# Reading a minibinder's interface with an HxlR family regulator

We start with a 75-residue minibinder, modelled against an HxlR family transcriptional regulator from Desulfovibrionaceae.

Target: MGEPGTICGRKRCLGKEYSCSMELSLAVIGGKWKPLILWHLRETPTLRFSALRRTMPAITQKMLTQQLRELESDGLLTRTVFAEVPPRVEYALTDLGRGIIPILEALCRFGKEFEARFGVEPADAPAAAAAAER

Starting design: GEFEIDTSGLSEEEKLQLAQAIINAAKRAMEEEIGAFTAESIQEIFAVYARNFDSPEIQREIYRARDEMLEKLAQ

Backbone model:
């Protein structure tokens, strides 16, 4: 007989295994890139792959490809291919994907509170000098 | 409709030049955004292009470009 709670209480949704809904949310939209991808899609009806890369210059092509495919598979965005000359591919939020935007807005508000508490400086500012002044 | 190109008034040389221009435009777009395409979409796009030409020589050039893009996708 297994340990109580190690077999019971586990759930599965879209191939994701978890115990509580917070774990599911993180599996679907967690990580550095997925929230940012969804965030950038909020402002326009569609975006191209290259436009997304430009907003996130640190992401590799391979990583963006995988992130977009996972978001599509999870039903948060659609990919539309136009077989014209030249061909183009556009991404757009689904209704489910758009439903995440208020959550991301709340996350942004927390980020702003964190900034107010600890201060903001340009990324190229000397970190040692800033720390010495505190 | 599907995307279609009217080639009925073109010489065979003009058809080849048009096909090469289409191939070059498609390769440029795909290389810029290769991760946006899947193997299925690359195959469909080039099949759409090939249907606009009767020449087996032109169709082979289009499918050669398809195969090149599939190889780049696999990288």

Two binder helices and their connecting loop meet the target. I22, A26, A29 and M30 in the first helix, and S41, I45, V48 and Y49 in the second, lie against the target's stretch from V81 to P87. The binder's loop, from E33 to F37, reaches target F49 and its neighbours.

Every structure here is computed, and each change in binding is a model's judgement of the interface rather than a measurement. Each trial modifies the baseline, our best design so far.

## Trial 1

We begin with G to D at position 35, a loop glycine that grazes target F49, Q61, T65, R69 and Y91. The mutation is predicted to be strongly deleterious. No reliable pose emerges, perhaps because this spot has little room for a charged side chain.

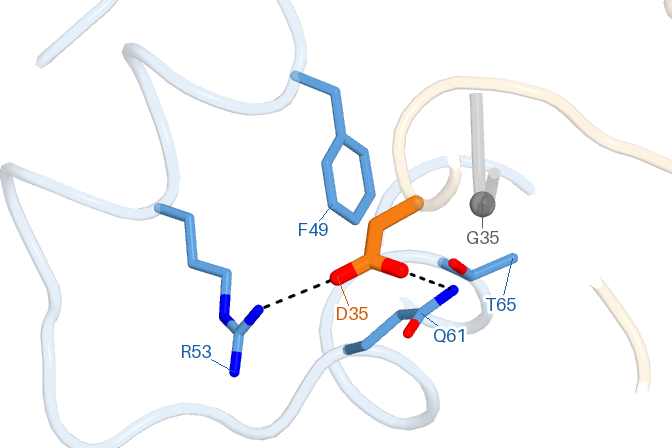
G to D at position 35, with the old residue gray, the new one orange, and target F49, R53, Q61 and T65 blue. These views use one predicted model apiece and draw its polar contacts as dashes; some don't hold up in repeat predictions, and the text doesn't count them.

## Trial 2

Now G to D at position 35 comes with Y to E at position 49. That second-helix tyrosine touches target E84 and V85 and hydrogen bonds to the E84 backbone. The pair is expected to reduce affinity sharply, and the model cannot place it confidently. The aspartate does this alone, so we learn little about the glutamate.

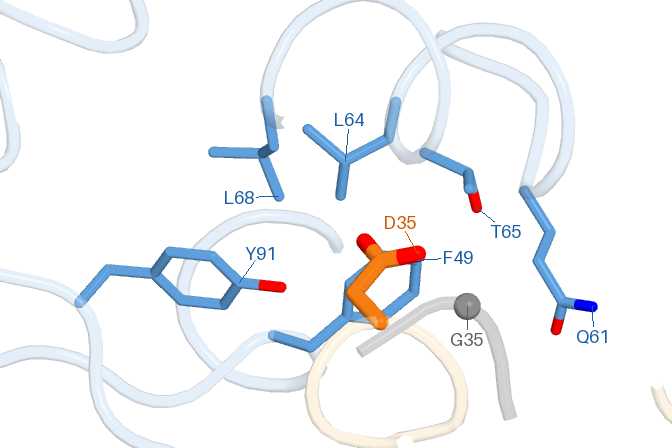
G to D at position 35, overlaid on the earlier pose near target F49, Q61, T65 and Y91.

## Trial 3

Consider E to F at position 33. This loop glutamate rests against target R48, F49 and S50, forming a salt bridge to R48 and hydrogen bonds to the side chain and backbone of S50. The prediction is severely deleterious, with no dependable pose. A phenyl ring can supply none of those polar bonds, which probably explains it.

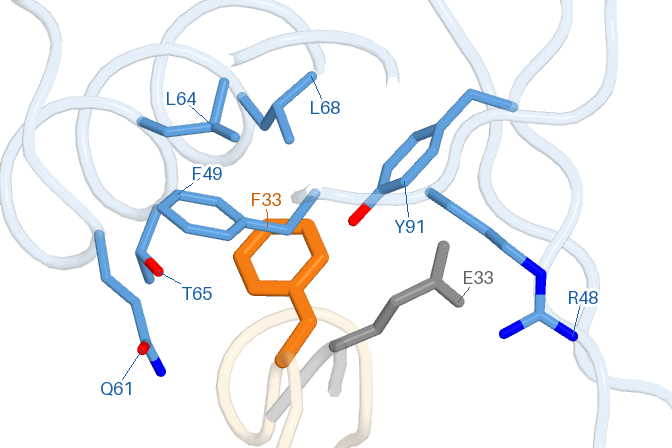
E to F at position 33, near target R48, F49 and Q61.

## Trial 4

In the first helix we make Q to R at position 20 and A to G at position 29. The glutamine has no stable target contact, while the alanine touches target P87. Together they are expected to enhance affinity, and both enter the baseline.

R20 also lacks a stable contact, G29 just brushes target P86, and binder A26 leaves P87. These contacts don't explain the gain, and we cannot credit either mutation alone.

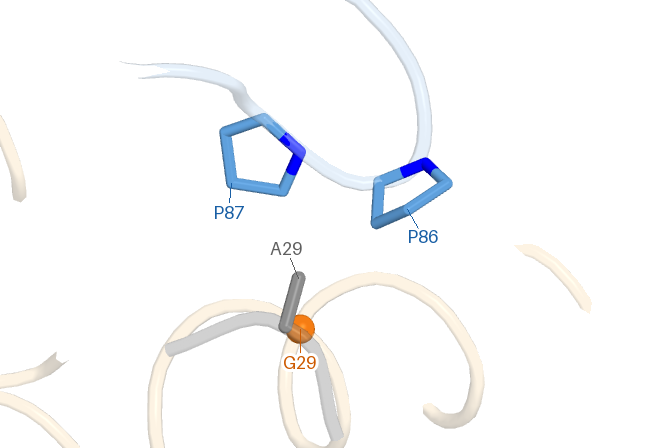
A to G at position 29, beside target P86 and P87.

## Trial 5

Next come I to E at position 22, which touches target V85 from the first helix, and E to S at position 33, the salt-bridging glutamate. This combination is predicted to be deleterious. E22 still meets V85, but S33 keeps only target F49. The lost polar bonds are a plausible cause, though a charge beside valine may also cost something.

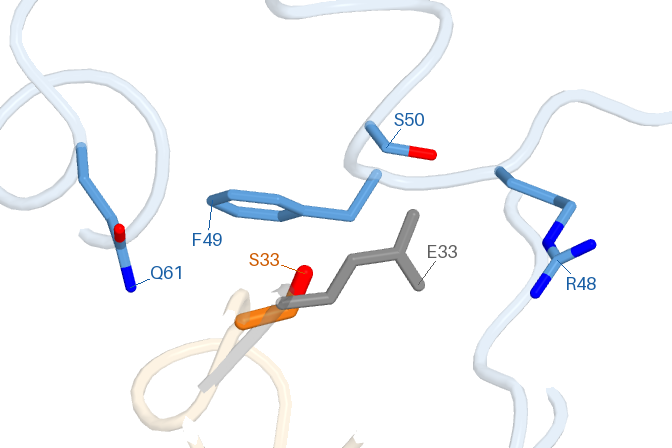
E to S at position 33, with target R48, F49, S50 and Q61.

## Trial 6

Near the binder's N-terminus we try F to L at position 3, where the ring lies against target V85. The change is predicted to be beneficial, and we keep it. Leucine only skims target A83 and V85. A smaller hydrophobic group may fit this edge more easily, but the contacts give no clear reason.

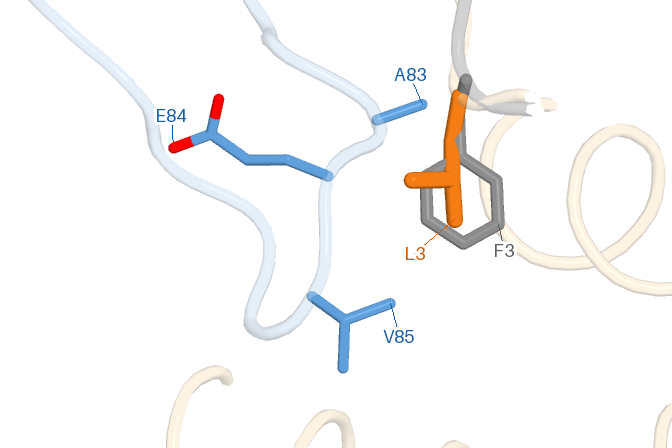
F to L at position 3, beside target A83, E84 and V85.

## Trial 7

In the second helix we combine I to V at position 45 with Y to T at position 49. The isoleucine covers target V81, A83 and P87, and the tyrosine holds E84 and V85. We expect a large reduction in affinity.

V45 no longer reaches V81, and T49 has no lasting contact, although binder L3 settles against V85. Both replacements may be too short, but their effects are not separated.

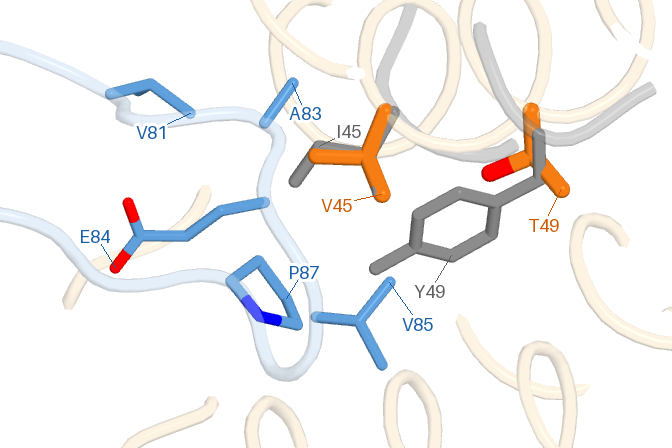
I to V at position 45 and Y to T at position 49, with target V81, A83, E84, V85 and P87.

## Trial 8

We return to the glutamate that bonds to target R48 and S50, with E to Y at position 33. This is predicted to be highly deleterious. Tyrosine meets target F49 and Q61 and hydrogen bonds to the P87 backbone, but the original bonds vanish.

The rest of the loop suffers too: binder G35 and F37 lose backbone hydrogen bonds to target T65 and R69, and binder A36 leaves target Y91. The glutamate seems to help position the whole loop.

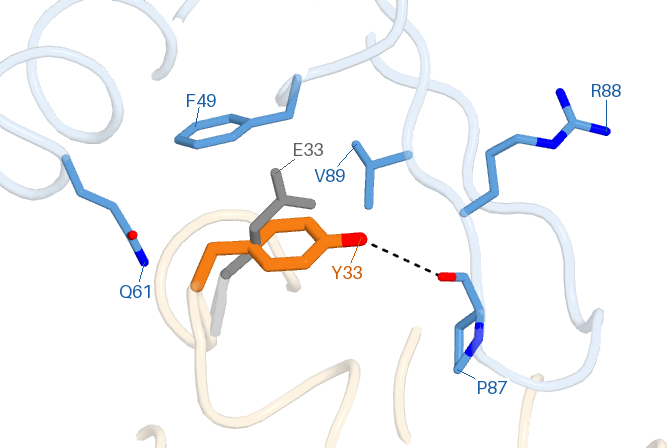
E to Y at position 33, with the old binder overlaid on the new pose near target F49, Q61 and P87.

## Trial 9

We apply G to D at position 35 to the present baseline, where the glycine backbone hydrogen bonds to target T65. Affinity is again expected to fall steeply, and no trustworthy pose appears. The loop may need glycine's small size or its unusual backbone freedom.

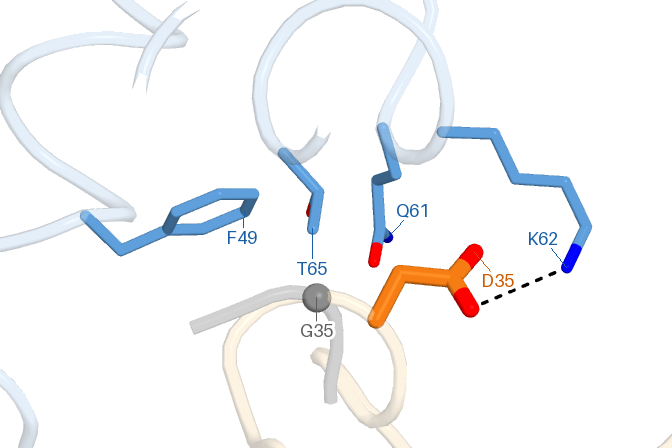
G to D at position 35, near target F49, Q61, K62 and T65.

## Trial 10

One residue along is A to E at position 36. The alanine's methyl group sits among target F49, V89 and Y91. A strongly deleterious effect is predicted.

E36 keeps F49 and V89 but loses Y91. Binder E33 trades its salt bridge with target R48 for one with R53 and loses its bond to the S50 backbone. Binder L3 gains contacts with target A83 and V85, evidently without compensating. A long, charged group in this hydrophobic niche probably displaces the loop.

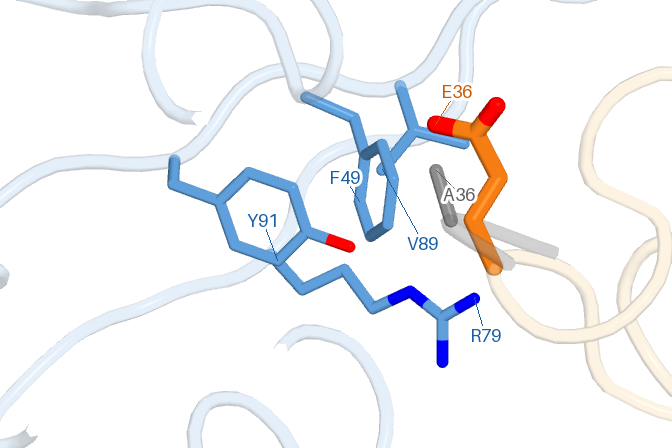
A to E at position 36, among target F49, R79, V89 and Y91.

## Trial 11

Here A to G at position 25, a first-helix residue lightly touching target V85 and P86, accompanies A to D at position 36, in that same niche. The pair is expected to reduce affinity greatly and yields no convincing pose. Burying an acid is a likely problem, though glycine could also loosen the helix.

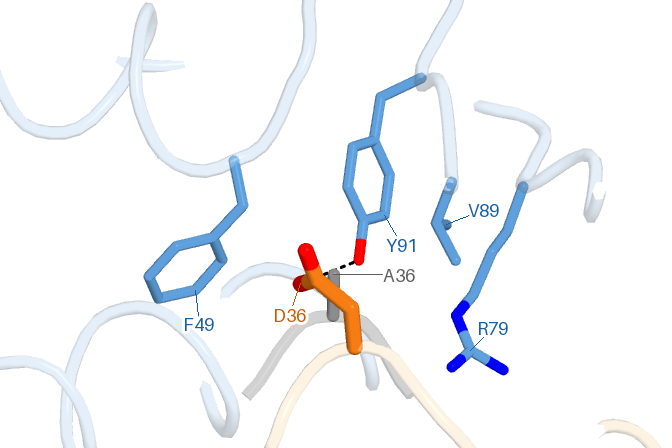
A to D at position 36, among target F49, R79, V89 and Y91.

## Trial 12

Now take F to W at position 37. This loop phenylalanine lies on target P87 and V89, and its backbone hydrogen bonds to target R69. The mutation is expected to enhance affinity and joins the baseline.

Tryptophan spans target V81, P87, R88 and V89, without the R69 bond. Binder A26 returns to P87 and binder S41 gains a hydrogen bond to target R79, while binder Y49 stops pressing against E84. The broader ring probably covers this largely nonpolar surface better.

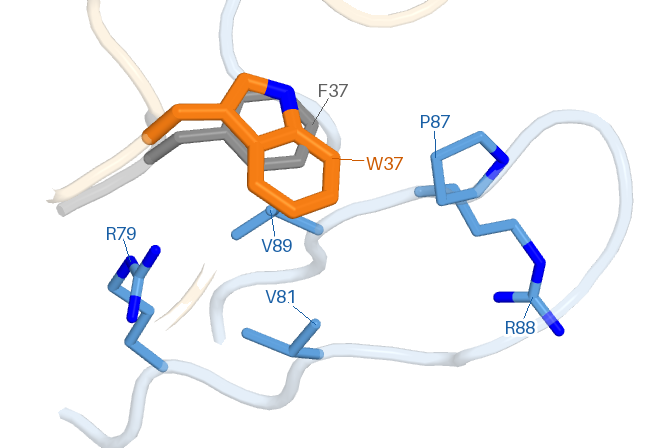
F to W at position 37, with target R79, V81, P87, R88 and V89.

## Trial 13

We pair W to M at position 37 with I to F at position 45. Both original residues touch target V81 and P87. The result is predicted to be very deleterious, and the pose is uncertain. Methionine lacks the flat ring and phenylalanine may crowd the site, so either could be responsible.

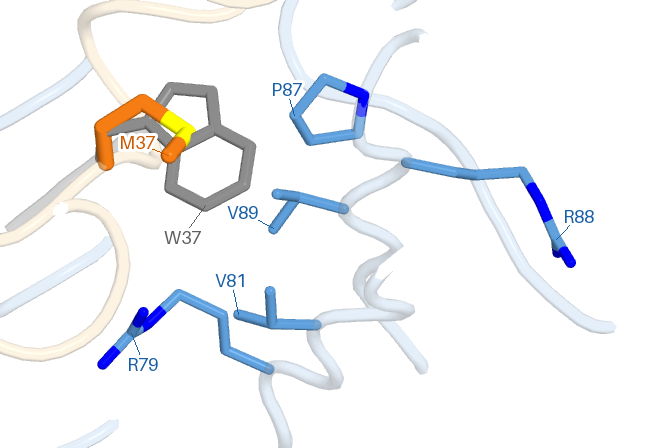
W to M at position 37, with target R79, V81, P87, R88 and V89.

## Trial 14

What about V to I at position 48, where the second helix touches target A83? It is predicted to be neutral, so valine stays. Isoleucine makes the same contact, and its extra carbon apparently adds little.

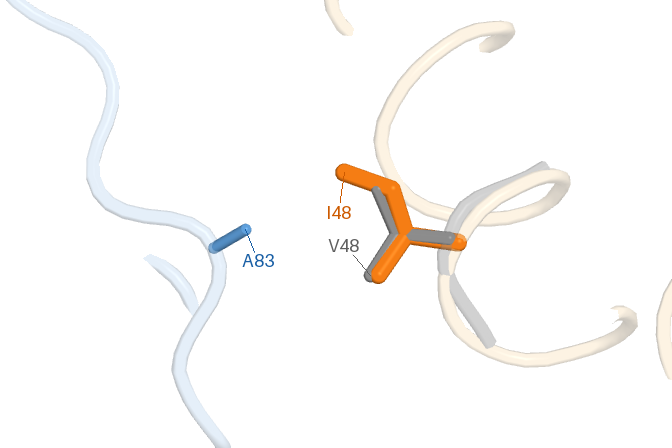
V to I at position 48, beside target A83.

## Trial 15

We try I to R at position 45, over target V81, A83 and P87. Here the model expects a major reduction in affinity and settles on no confident arrangement. A long, charged side chain is probably a poor match for that nonpolar patch.

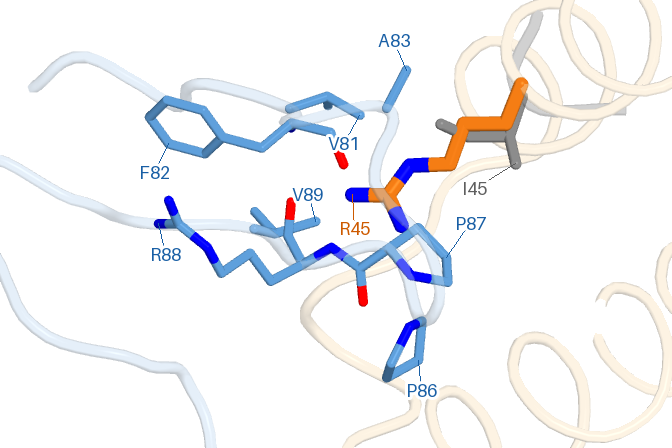
I to R at position 45, overlaid on the earlier pose near target V81, A83 and P87.

## Trial 16

This trial makes L to R at position 3 and A to V at position 36. The leucine skims target A83 and V85. The alanine nestles among target F49, V89 and Y91, its backbone bonded to R79. Together they are predicted to be strongly deleterious, leaving no reliable pose. Even valine may overfill the niche, but the arginine could also be at fault.

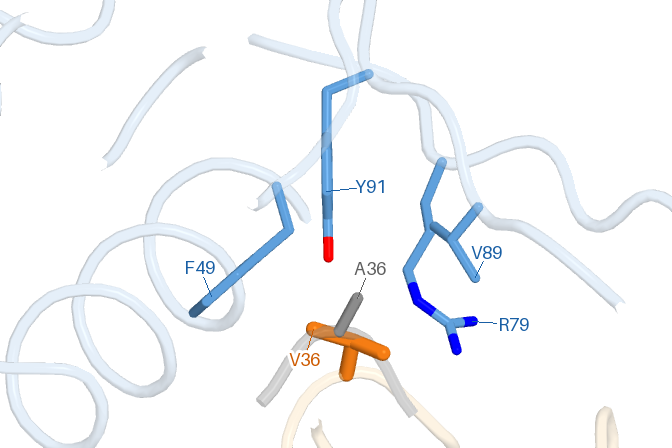
A to V at position 36, among target F49, R79, V89 and Y91.

## Trial 17

Consider Y to I at position 49, where tyrosine touches target V85 and hydrogen bonds to the E84 backbone. This is expected to reduce affinity substantially. Isoleucine makes no persistent contact, and binder I22 and V48 lose target V85 and A83 respectively, although L3 moves onto V85. Hydrophobicity alone seems insufficient without tyrosine's reach and hydroxyl.

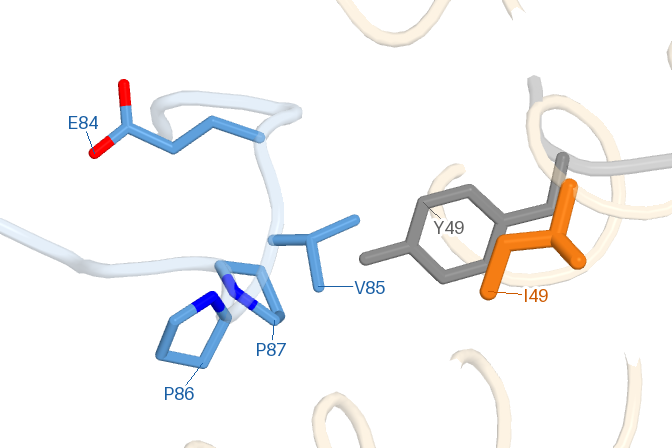
Y to I at position 49, with target E84, V85, P86 and P87.

## What this target wants

The best design comes from trial 12 and carries L3, R20, G29 and W37. Its modelled interface is confident, and its predicted binding is far better than the starting design's.

Final design: GELEIDTSGLSEEEKLQLARAIINAAKRGMEEEIGAWTAESIQEIFAVYARNFDSPEIQREIYRARDEMLEKLAQ

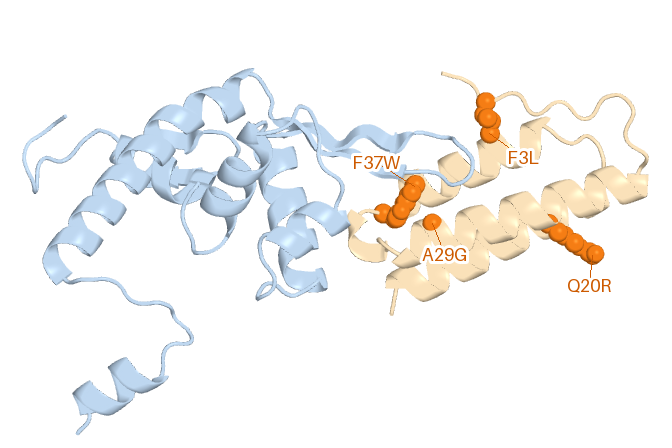
The final complex, with the target pale blue, the binder pale orange, and side chains that differ from the start as orange spheres.

In the binder's loop, the predictions favor glutamate at 33 for target R48 and S50, glycine at 35 against target T65, and alanine at 36 among target F49, V89 and Y91. At 37 they prefer tryptophan's broad ring across target V81, P87 and V89.

In the second helix, they favor isoleucine at 45 over target V81, A83 and P87, and tyrosine at 49 to reach the target's E84 backbone. Position 48 accepts valine or isoleucine. Binder I22, A26 and M30 complete the nonpolar cover of target V85 and P87. Leucine is preferred to phenylalanine at 3, while R20 and G29 are supported only as a pair.

The predictions argue against aromatic rings at 33, charged side chains at 35, 36 or 45, and shorter replacements for the tyrosine at 49.